# Fitting an antibody Fv to a hydroxylase domain from Litorimonas cladophorae

The starting design was an antibody Fv, made of a VH and a VL domain, set against an aspartyl/asparaginyl/proline hydroxylase domain-containing protein from Litorimonas cladophorae, possibly just one domain of it. All structures and binding outcomes described here were computed, and none was measured.

Target sequence: MDPHVVDRVKLPLSYDAARLRAEYDAMGLHPYMFYSTVMLKLPHERKPEDPPTRSPYIMSLIEAFNQHTQVTLARLLRLEPGSEVRQHCDPMLGLEVPDSVVRLTIPIFGGENVTFYLNDTPVPMQAGECWYLKLSDQHRITHGGLEERVNLTIDMKPTQWVRDLIQDSYTAAQSHS

Starting design: VH: EVQLLESGGDLIQPGGSLRLSCAASGVPISSDPMSWVRQAPGKGLEWVSIILNNGRTFYADSVKGRFTISRDNSKNTLYLQMHSLRAEDTAVYYCARLDPGFEFDVWGKGTTVTVSS VL: DIVMTQSPSFLSASVGDRVTITCRASQGIIYYLAWYQQKPGKAPKLLIQAARFLQSGVPSRFSGSGSGTEFTLTISSLQPEDFATYYCQQYLGWPLTFGQGTKVEIK

Predicted structure:
Amino acid sequence: MDPHVVDRVKLPLSYDAARLRAEYDAMGLHPYMFYSTVMLKLPHERKPEDPPTRSPYIMSLIEAFNQHTQVTLARLLRLEPGSEVRQHCDPMLGLEVPDSVVRLTIPIFGGENVTFYLNDTPVPMQAGECWYLKLSDQHRITHGGLEERVNLTIDMKPTQWVRDLIQDSYTAAQSHS
Amino acid sequence: EVQLLESGGDLIQPGGSLRLSCAASGVPISSDPMSWVRQAPGKGLEWVSIILNNGRTFYADSVKGRFTISRDNSKNTLYLQMHSLRAEDTAVYYCARLDPGFEFDVWGKGTTVTVSS
Amino acid sequence: DIVMTQSPSFLSASVGDRVTITCRASQGIIYYLAWYQQKPGKAPKLLIQAARFLQSGVPSRFSGSGSGTEFTLTISSLQPEDFATYYCQQYLGWPLTFGQGTKVEIK
């Protein structure tokens, strides 16, 4: 896989979208901005005196990655109806970038009439899927829907394990086409 | 090219009111979050207010209840309505656009508000 | 609020010198840091995003580095047009906050 060319890979990871949504709802988050980010406390940053997590399924999901790589950030990215994220790039986010960060995207809900464009081409993400996206390339989001769109993102160091996961997933996708 | 041009700054007495304007060109005013940022003489930058592309507004605690941010999409113009002005509101007021990462990527040239008796 | 602290507050240097400005965050901000240049009487200009990525048109003598809580802006060979005040800004968390500024003067 050429990391300068391949811009999207659906990983062979699938999550229970209903459980993700239920945990998101249980957090009781307030509206804040049209594009809101909610930083999640990582499992290894929790202390014994902390109250029990309201999101054990999300925490176990993050910890599964921590068994193999270093997770540095986990966020819920919220986009309200009628909002857009204009075309931009995130120059730190890509396998081709030296000392970079890999961001995996897991849609939770709200995808109706929401389009994520990467290199001017829609990414057909569905709830509970897990995607590598080369976000160092140009991307934008349009939201013509009626409910908020929420994605879970997990940032990690691009260890060999992460590189192999993405490469193997890409190779498997080519074999089935 | 996106350009922002502020106007409406003036010398005013404490307790007075002013409305600042920011004319945008090269992009619809509603396409991105827009903000007012101020700078008191010899001091650093202070965020004042933001209006999101969906119309929702937020304010710094120091101006809440006294300032109102708004826009007129037909005139492609952002406004800051200021009431109950205080000496500490004396500053250059910049209109600024936020990019999706919340860096201030486009700034106007500023308009000066002086609150003095 | 995430407090951003710059040092030094004031810096005097000669043309050709290497200049380094430090910015510290009161808590970890990973790489979510921007640098701005403001010349006297002018609006700020975005120089660097994500700690180290230069905006289009910014001279290559400018560079940024750092992660977590400590960041630097470096000017490798100071030029007369670099006389300005430099601000860091974090954008990991709300509210967005600026450092107090570093004024750079040419000897």
């Amino acid at each position: 896989m050429d990391p300068h060319v391949v811009d999207r890979v659906k990983l062979p990871l699938s999550y229970d979208a209903a459980r993700l949504r239920a945990e998101y709802d249980a957090m009781g988050l307030h509206p804040y901005m049209f594009y809101s980010t909610v930083m999640l406390k990582l499992p290894h940053e929790r202390k014994p005196e902390d109250p029990p997590t309201r999101s054990p399924y999300i925490m176990s999901l993050i910890e599964a990655f921590n068994q193999h790589t270093q997770v540095t950030l986990a966020r819920l990215l919220r986009l309200e109806p009628g909002s857009e994220v204009r075309q931009h790039c995130d120059p730190m986010l890509g396998l081709e970038v030296p000392d970079s960060v890999v961001r995996l995207t897991i849609p939770i809900f709200g995808g109706e009439n929401v389009t994520f464009y990467l290199n001017d081409t829609p990414v057909p993400m569905q709830a509970g899927e897990c995607w590598y996206l080369k976000l160092s390339d140009q991307h934008r989001i349009t939201h013509g829907g009626l409910e908020e769109r929420v994605n879970l993102t997990i940032d990690m160091k691009p260890t060999q394990w992460v590189r192999d996961l993405i490469q193997d997933s890409y190779t498997a996708a080519q074999s089935h086409s | 090219e996106v350009q922002l041009l502020e106007s409406g700054g003036d010398l005013i007495q404490p307790g007075g009111s002013l409305r600042l304007s920011c004319a945008a060109s090269g992009v619809p005013i509603s396409s991105d979050p827009m903000s007012w940022v101020r700078q008191a003489p010899g001091k650093g930058l202070e965020w004042v207010s933001i209006i999101l592309n969906n119309g929702r507004t937020f304010y710094a605690d120091s101006v809440k209840g006294r300032f109102t941010i708004s826009r007129d999409n037909s005139k492609n113009t952002l406004y800051l309505q200021m009431h109950s002005l205080r000496a500490e509101d004396t500053a250059v007021y910049y209109c600024a656009r936020l990019d999706p990462g919340f860096e201030f990527d486009v700034w106007g040239k500023g308009t000066t508000v002086t609150v003095s008796s | 609020d995430i407090v951003m602290t710059q040092s030094p507050s004031f810096l005097s240097a000669s043309v050709g010198d290497r200049v380094t400005i430090t910015c510290r965050a009161s808590q970890g901000i990973i790489y979510y840091l921007a640098w701005y240049q403001q010349k006297p009487g002018k609006a700020p200009k975005l120089l660097i995003q994500a700690a180290r990525f230069l905006q289009s048109g910014v001279p290559s003598r400018f560079s940024g580095s750092g992660s977590g809580t400590e960041f630097t802006l470096t000017i490798s060979s100071l030029q007369p047009e670099d006389f300005a005040t430099y601000y860091c800004q974090q954008y990991l968390g709300w509210p967005l906050t600026f450092g107090q500024g570093t004024k750079v003067e040419i000897k």

Residues are numbered sequentially along each chain, without a standard antibody scheme. Antibody residues carry the label VH or VL.

VL supplied a largely nonpolar face. VL Ile30 and VL Tyr32 lay against target Leu73, and the tyrosine also hydrogen-bonded to target Arg103. VL Tyr31, Gln49, Arg52 and Phe53 gathered around the target loop bearing Pro91, Met92 and Val97.

On the other side, VH Asp32 and Asp105 formed salt bridges with target Arg86, while VH Pro100 rested on target Val85, Arg86 and His88. CDR-H2 stretched from target Met33 and Phe34 to target Glu80 and Glu84.

Each step tested one substitution in the working design, meaning the best design up to that point.

## Step 1: VL Y32D

Predicted binding was much weaker with VL Y32D. This CDR-L1 tyrosine had covered target Leu73 and hydrogen-bonded to target Arg103, whereas the aspartate variant could not be placed on the target with confidence. An acid might seem a natural partner for arginine, but aspartate is short and offers little nonpolar surface, so it probably could do neither of the tyrosine's jobs.

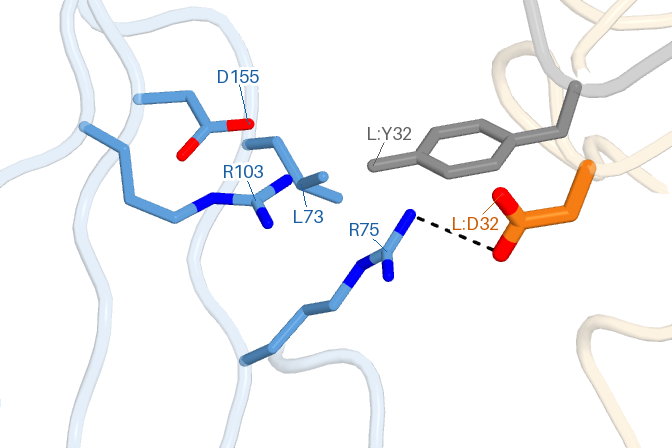
VL Y32D beside target Leu73, Arg75, Arg103 and Asp155, with the old side chain in gray, the new one in orange and target residues in blue. Only one of the repeated predictions is pictured each time, with dashes for its possible hydrogen bonds; some don't hold up in repeat predictions, and the text doesn't count them.

## Step 2: VH I50V

With VH I50V, the modelled interaction stayed about the same. Isoleucine at this CDR-H2 position only grazed target Met33, as did valine, which is one methyl group smaller. Elsewhere VL Tyr31 picked up a contact with target Val101, to no evident benefit. The working design kept its isoleucine.

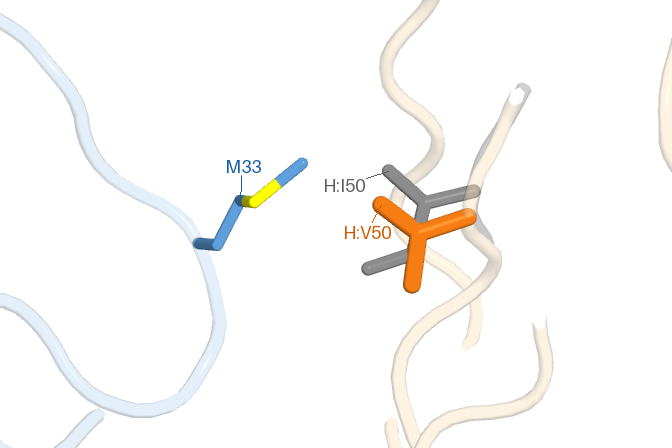
VH I50V next to target Met33.

## Step 3: VL Y31M

VL Y31M made the Fv far less likely to bind, by the model. The CDR-L1 tyrosine had leaned on target Met92, and with methionine no reliable binding arrangement emerged. Methionine is hydrophobic too, but its flexible chain may be a poor stand-in for a flat, rigid ring, and aromatic rings often pair well with methionine sulfur.

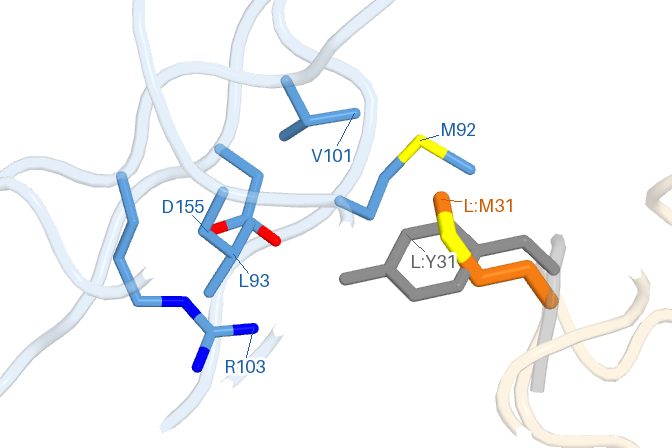
VL Y31M laid onto the earlier design's pose, with target Met92, Leu93, Val101, Arg103 and Asp155.

## Step 4: VH N53S

The modelled interface improved with VH N53S, which was carried into the working design. Asparagine in this CDR-H2 position had hydrogen-bonded to the backbone of target Glu84. Serine gave up that bond and merely brushed target Phe34.

The contacts do not readily explain the gain. VL Tyr31 again reached target Val101, but that had made no difference in step 2. Perhaps the smaller side chain let the loop settle more comfortably; a hydrogen bond is not always worth the fit it demands.

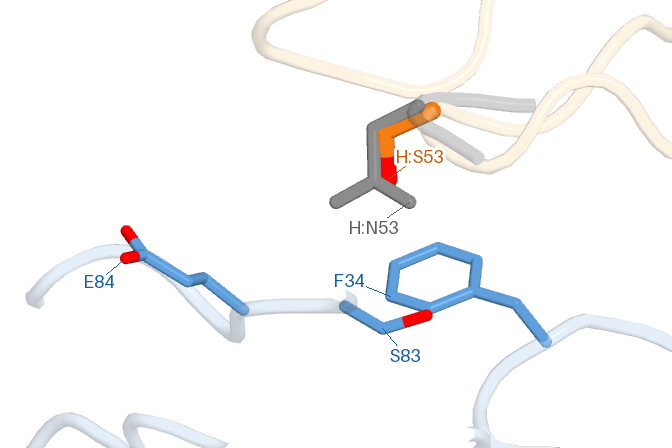
VH N53S with target Phe34, Ser83 and Glu84.

## Step 5: VL Y31D

The VL Y31D variant was expected to be a much weaker binder. By now the tyrosine lay against both Met92 and Val101 of the target, and replacing it left the position of the Fv uncertain. Aspartate lacks the ring, and stripping water from its charge beside these nonpolar residues would probably add a further cost.

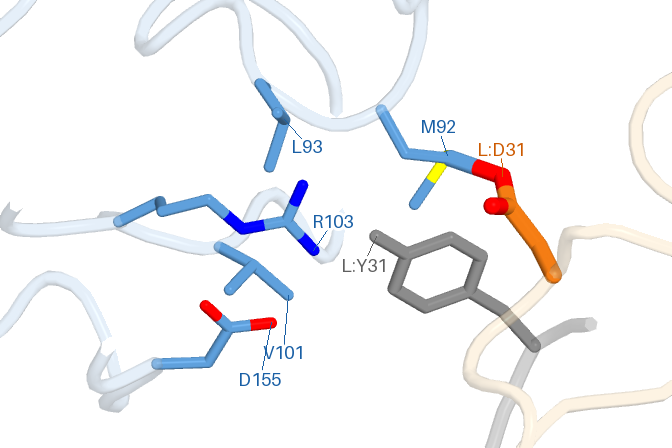
VL Y31D with target Met92, Leu93, Val101, Arg103 and Asp155.

## Step 6: VH L98V

After VH L98V, the modelled interface deteriorated sharply. Both leucine and valine made only glancing contact with target Arg86, so the contacts leave this result unexplained. The residue lies in CDR-H3, close to VH Pro100, and a shorter side chain that branches next to the backbone may have altered the shape of that loop.

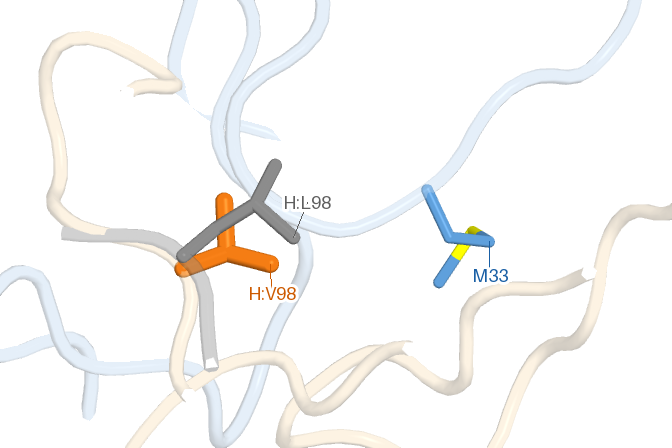
VH L98V with target Met33.

## Step 7: VL Y32K

The modelled interaction became far weaker with VL Y32K. The tyrosine's packing on target Leu73 and its hydrogen bond to target Arg103 both disappeared. Lysine lay along target Arg75 instead, bringing its positive charge close to both arginines. Repulsion likely compounded the loss of the ring.

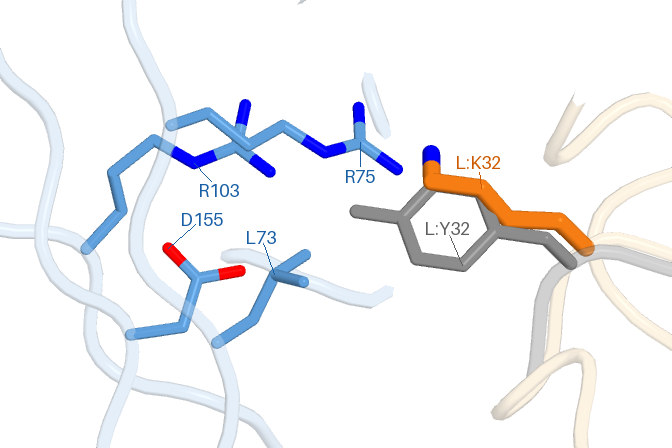
VL Y32K among target Leu73, Arg75, Arg103 and Asp155.

## Step 8: VH R97E

Reversing a charge with VH R97E left predicted binding much weaker. The arginine, at the base of CDR-H3, had sat near the like-charged target Arg86, so glutamate looked attractive on paper. Yet the variant yielded no trustworthy placement.

An arginine here often braces CDR-H3 by pairing with an aspartate at the loop's other end. If it held VH Asp105 ready for target Arg86, that role could outweigh the apparent repulsion.

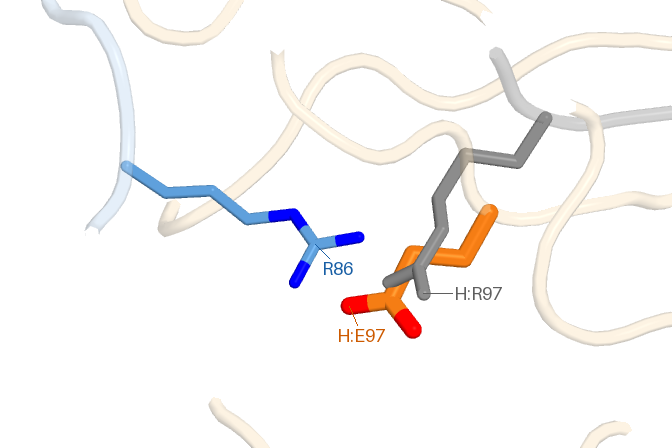
VH R97E near target Arg86.

## Step 9: VH N54S

VH N54S made the Fv more likely to bind, by the model, and joined VH N53S in the working design. The CDR-H2 asparagine had hydrogen-bonded to target Glu80, while serine simply rested against it. Nearby, VH Leu52 lost its contact with target Phe34.

Contacts alone do not account for the improvement. As at the neighboring position, a compact polar residue may have suited the tip of the loop better than a larger amide.

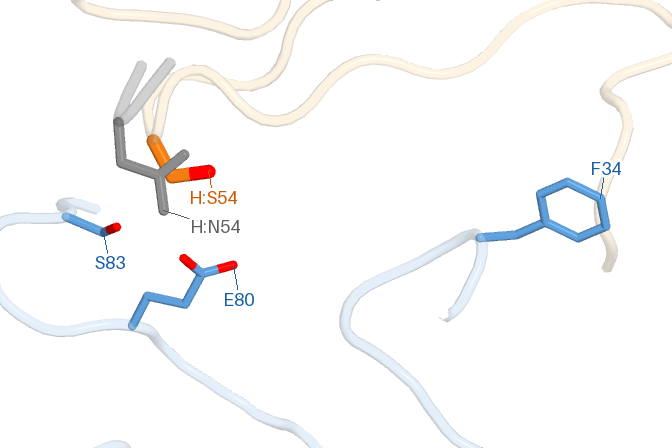
VH N54S with target Phe34, Glu80 and Ser83.

## Step 10: VL Y32T

Predicted binding was far weaker for VL Y32T. Threonine keeps a hydroxyl but has little reach, and it made no consistent contact with the target where tyrosine had engaged Leu73 and Arg103. VL Arg52 also lost its hydrogen bond to the backbone of target Asp99. VH Pro33 gained contact with target Phe34, and VH Leu52 with target Met33 and Phe34, but these evidently did not compensate.

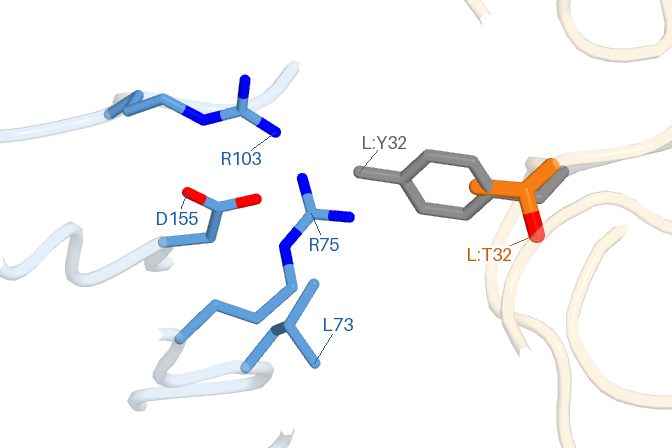
VL Y32T with target Leu73, Arg75, Arg103 and Asp155.

## Step 11: VH P100Y

With VH P100Y, the Fv was expected to be a far weaker binder. Proline had nestled against target Val85, Arg86 and His88, and the tyrosine variant found no convincing way to dock. The large ring may not fit that space, and removing proline also releases a constraint on the CDR-H3 backbone. This substitution could not separate the two effects.

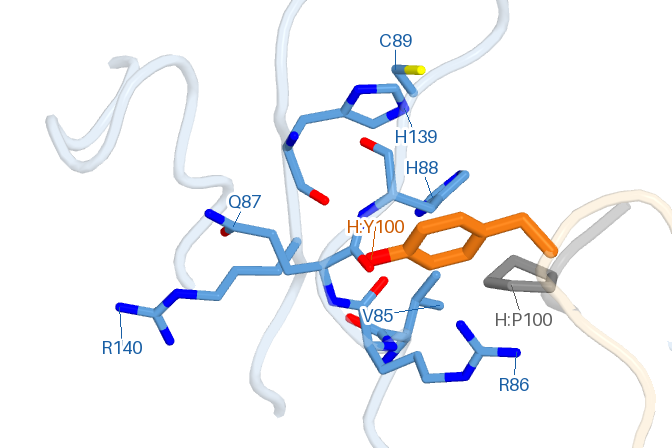
VH P100Y laid onto the earlier design's pose, with target Val85, Arg86, Gln87, His88, Cys89, His139 and Arg140.

## Step 12: VL Y32L

The modelled interaction got weaker with VL Y32L, though less severely than with the earlier replacements here. Leucine only skimmed target Arg75, retaining neither the packing on target Leu73 nor the hydrogen bond to target Arg103. VL Leu92, which had also come to touch target Leu73, lost that contact. Nonpolar bulk may have softened the loss, but the site appeared to need tyrosine's length, ring and hydroxyl.

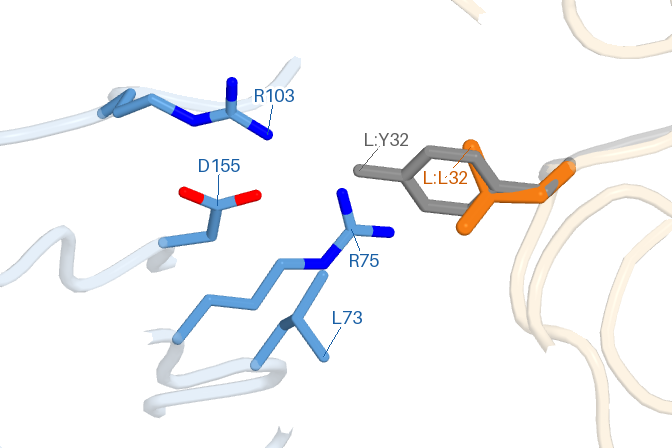
VL Y32L with target Leu73, Arg75, Arg103 and Asp155.

## Step 13: VL Y31L

The modelled interface deteriorated greatly under VL Y31L. Where tyrosine had spanned target Met92 and Val101, leucine left the complex without a dependable arrangement. Together with the methionine and aspartate results, this suggested that hydrophobicity alone was insufficient and that tyrosine's shape, or possibly its hydroxyl, mattered.

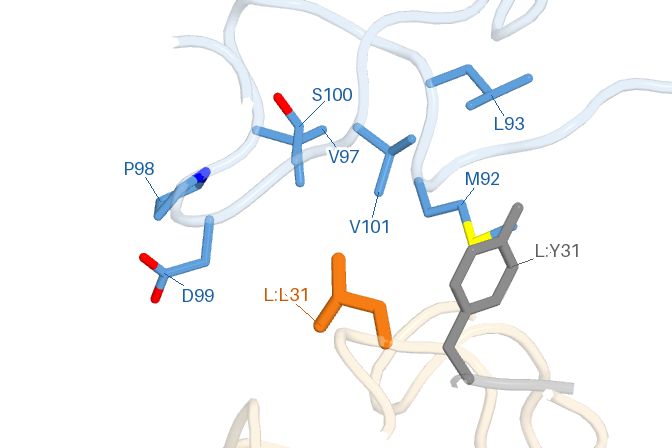
VL Y31L with target Met92, Leu93, Val97, Pro98, Asp99, Ser100 and Val101.

## Step 14: VH L52E

Predicted binding was stronger with VH L52E, and the substitution entered the working design. By this stage the CDR-H2 leucine had no persistent contact with the target. Glutamate hydrogen-bonded to both the backbone and the side chain of target Ser36. VH Arg56 also gained packing on target Tyr32 and a hydrogen bond to the backbone of target Phe34.

A carboxylate accepts hydrogen bonds well from backbone amides and hydroxyls, so the gain plausibly came from giving an idle position a polar anchor on this loop.

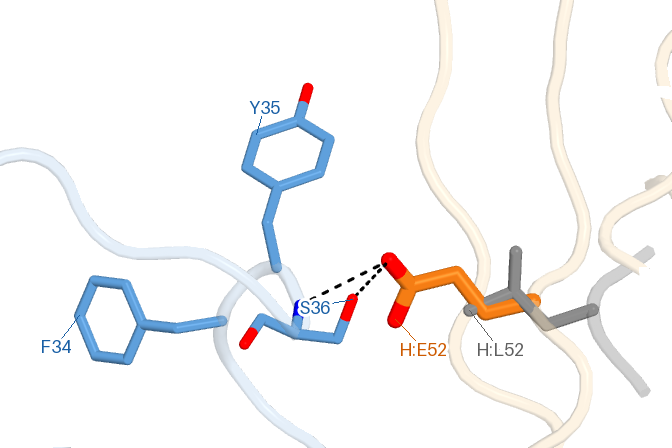
VH L52E with target Phe34, Tyr35 and Ser36.

## The resulting design

The best design overall combined VH L52E, N53S and N54S, all in CDR-H2, with an unchanged VL. It was expected to be a much stronger binder than the starting design, and its interface was modelled with confidence.

Final design: VH: EVQLLESGGDLIQPGGSLRLSCAASGVPISSDPMSWVRQAPGKGLEWVSIIESSGRTFYADSVKGRFTISRDNSKNTLYLQMHSLRAEDTAVYYCARLDPGFEFDVWGKGTTVTVSS VL: DIVMTQSPSFLSASVGDRVTITCRASQGIIYYLAWYQQKPGKAPKLLIQAARFLQSGVPSRFSGSGSGTEFTLTISSLQPEDFATYYCQQYLGWPLTFGQGTKVEIK

The contacts with the target loop from Pro31 to Ser36 had shifted. Target Met33 was no longer a main partner, VH Phe58 lay on target Phe34 and Tyr35, and VL Trp94 also met target Tyr35.

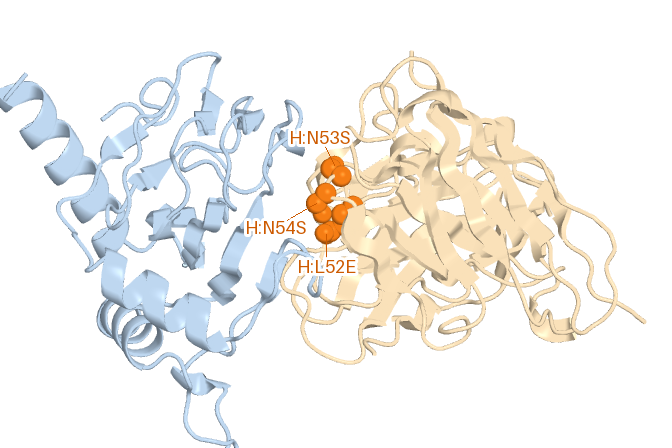
The whole final complex, with the target in pale blue, the Fv in pale orange and side chains that differ from the start as orange spheres.

## What this target wants from a binder

The predictions favor tyrosine at both VL 31 and VL 32, the first covering target Met92 and Val101, the second bridging target Leu73 and Arg103. Every replacement tried, whether aliphatic, small or charged, weakened predicted binding. A positive charge beside target Arg75 and Arg103 looks especially unsuitable.

Around target Arg86, they favor keeping VH Arg97, Leu98 and Pro100, which may maintain the shape of CDR-H3 as well as its fit. Charge reversal, shortening and added bulk, respectively, were all costly. The salt bridges from VH Asp32 and Asp105 persisted, as did the packing of VL Phe53 near target Met92, though none of these positions was varied.

In CDR-H2, the predictions favor small polar residues at VH 53 and 54 and, alongside those serines, a glutamate at VH 52 to hydrogen-bond with target Ser36. VH Arg56, also never varied, linked that target loop to target Glu80, while VH 50 accepted isoleucine or valine about equally.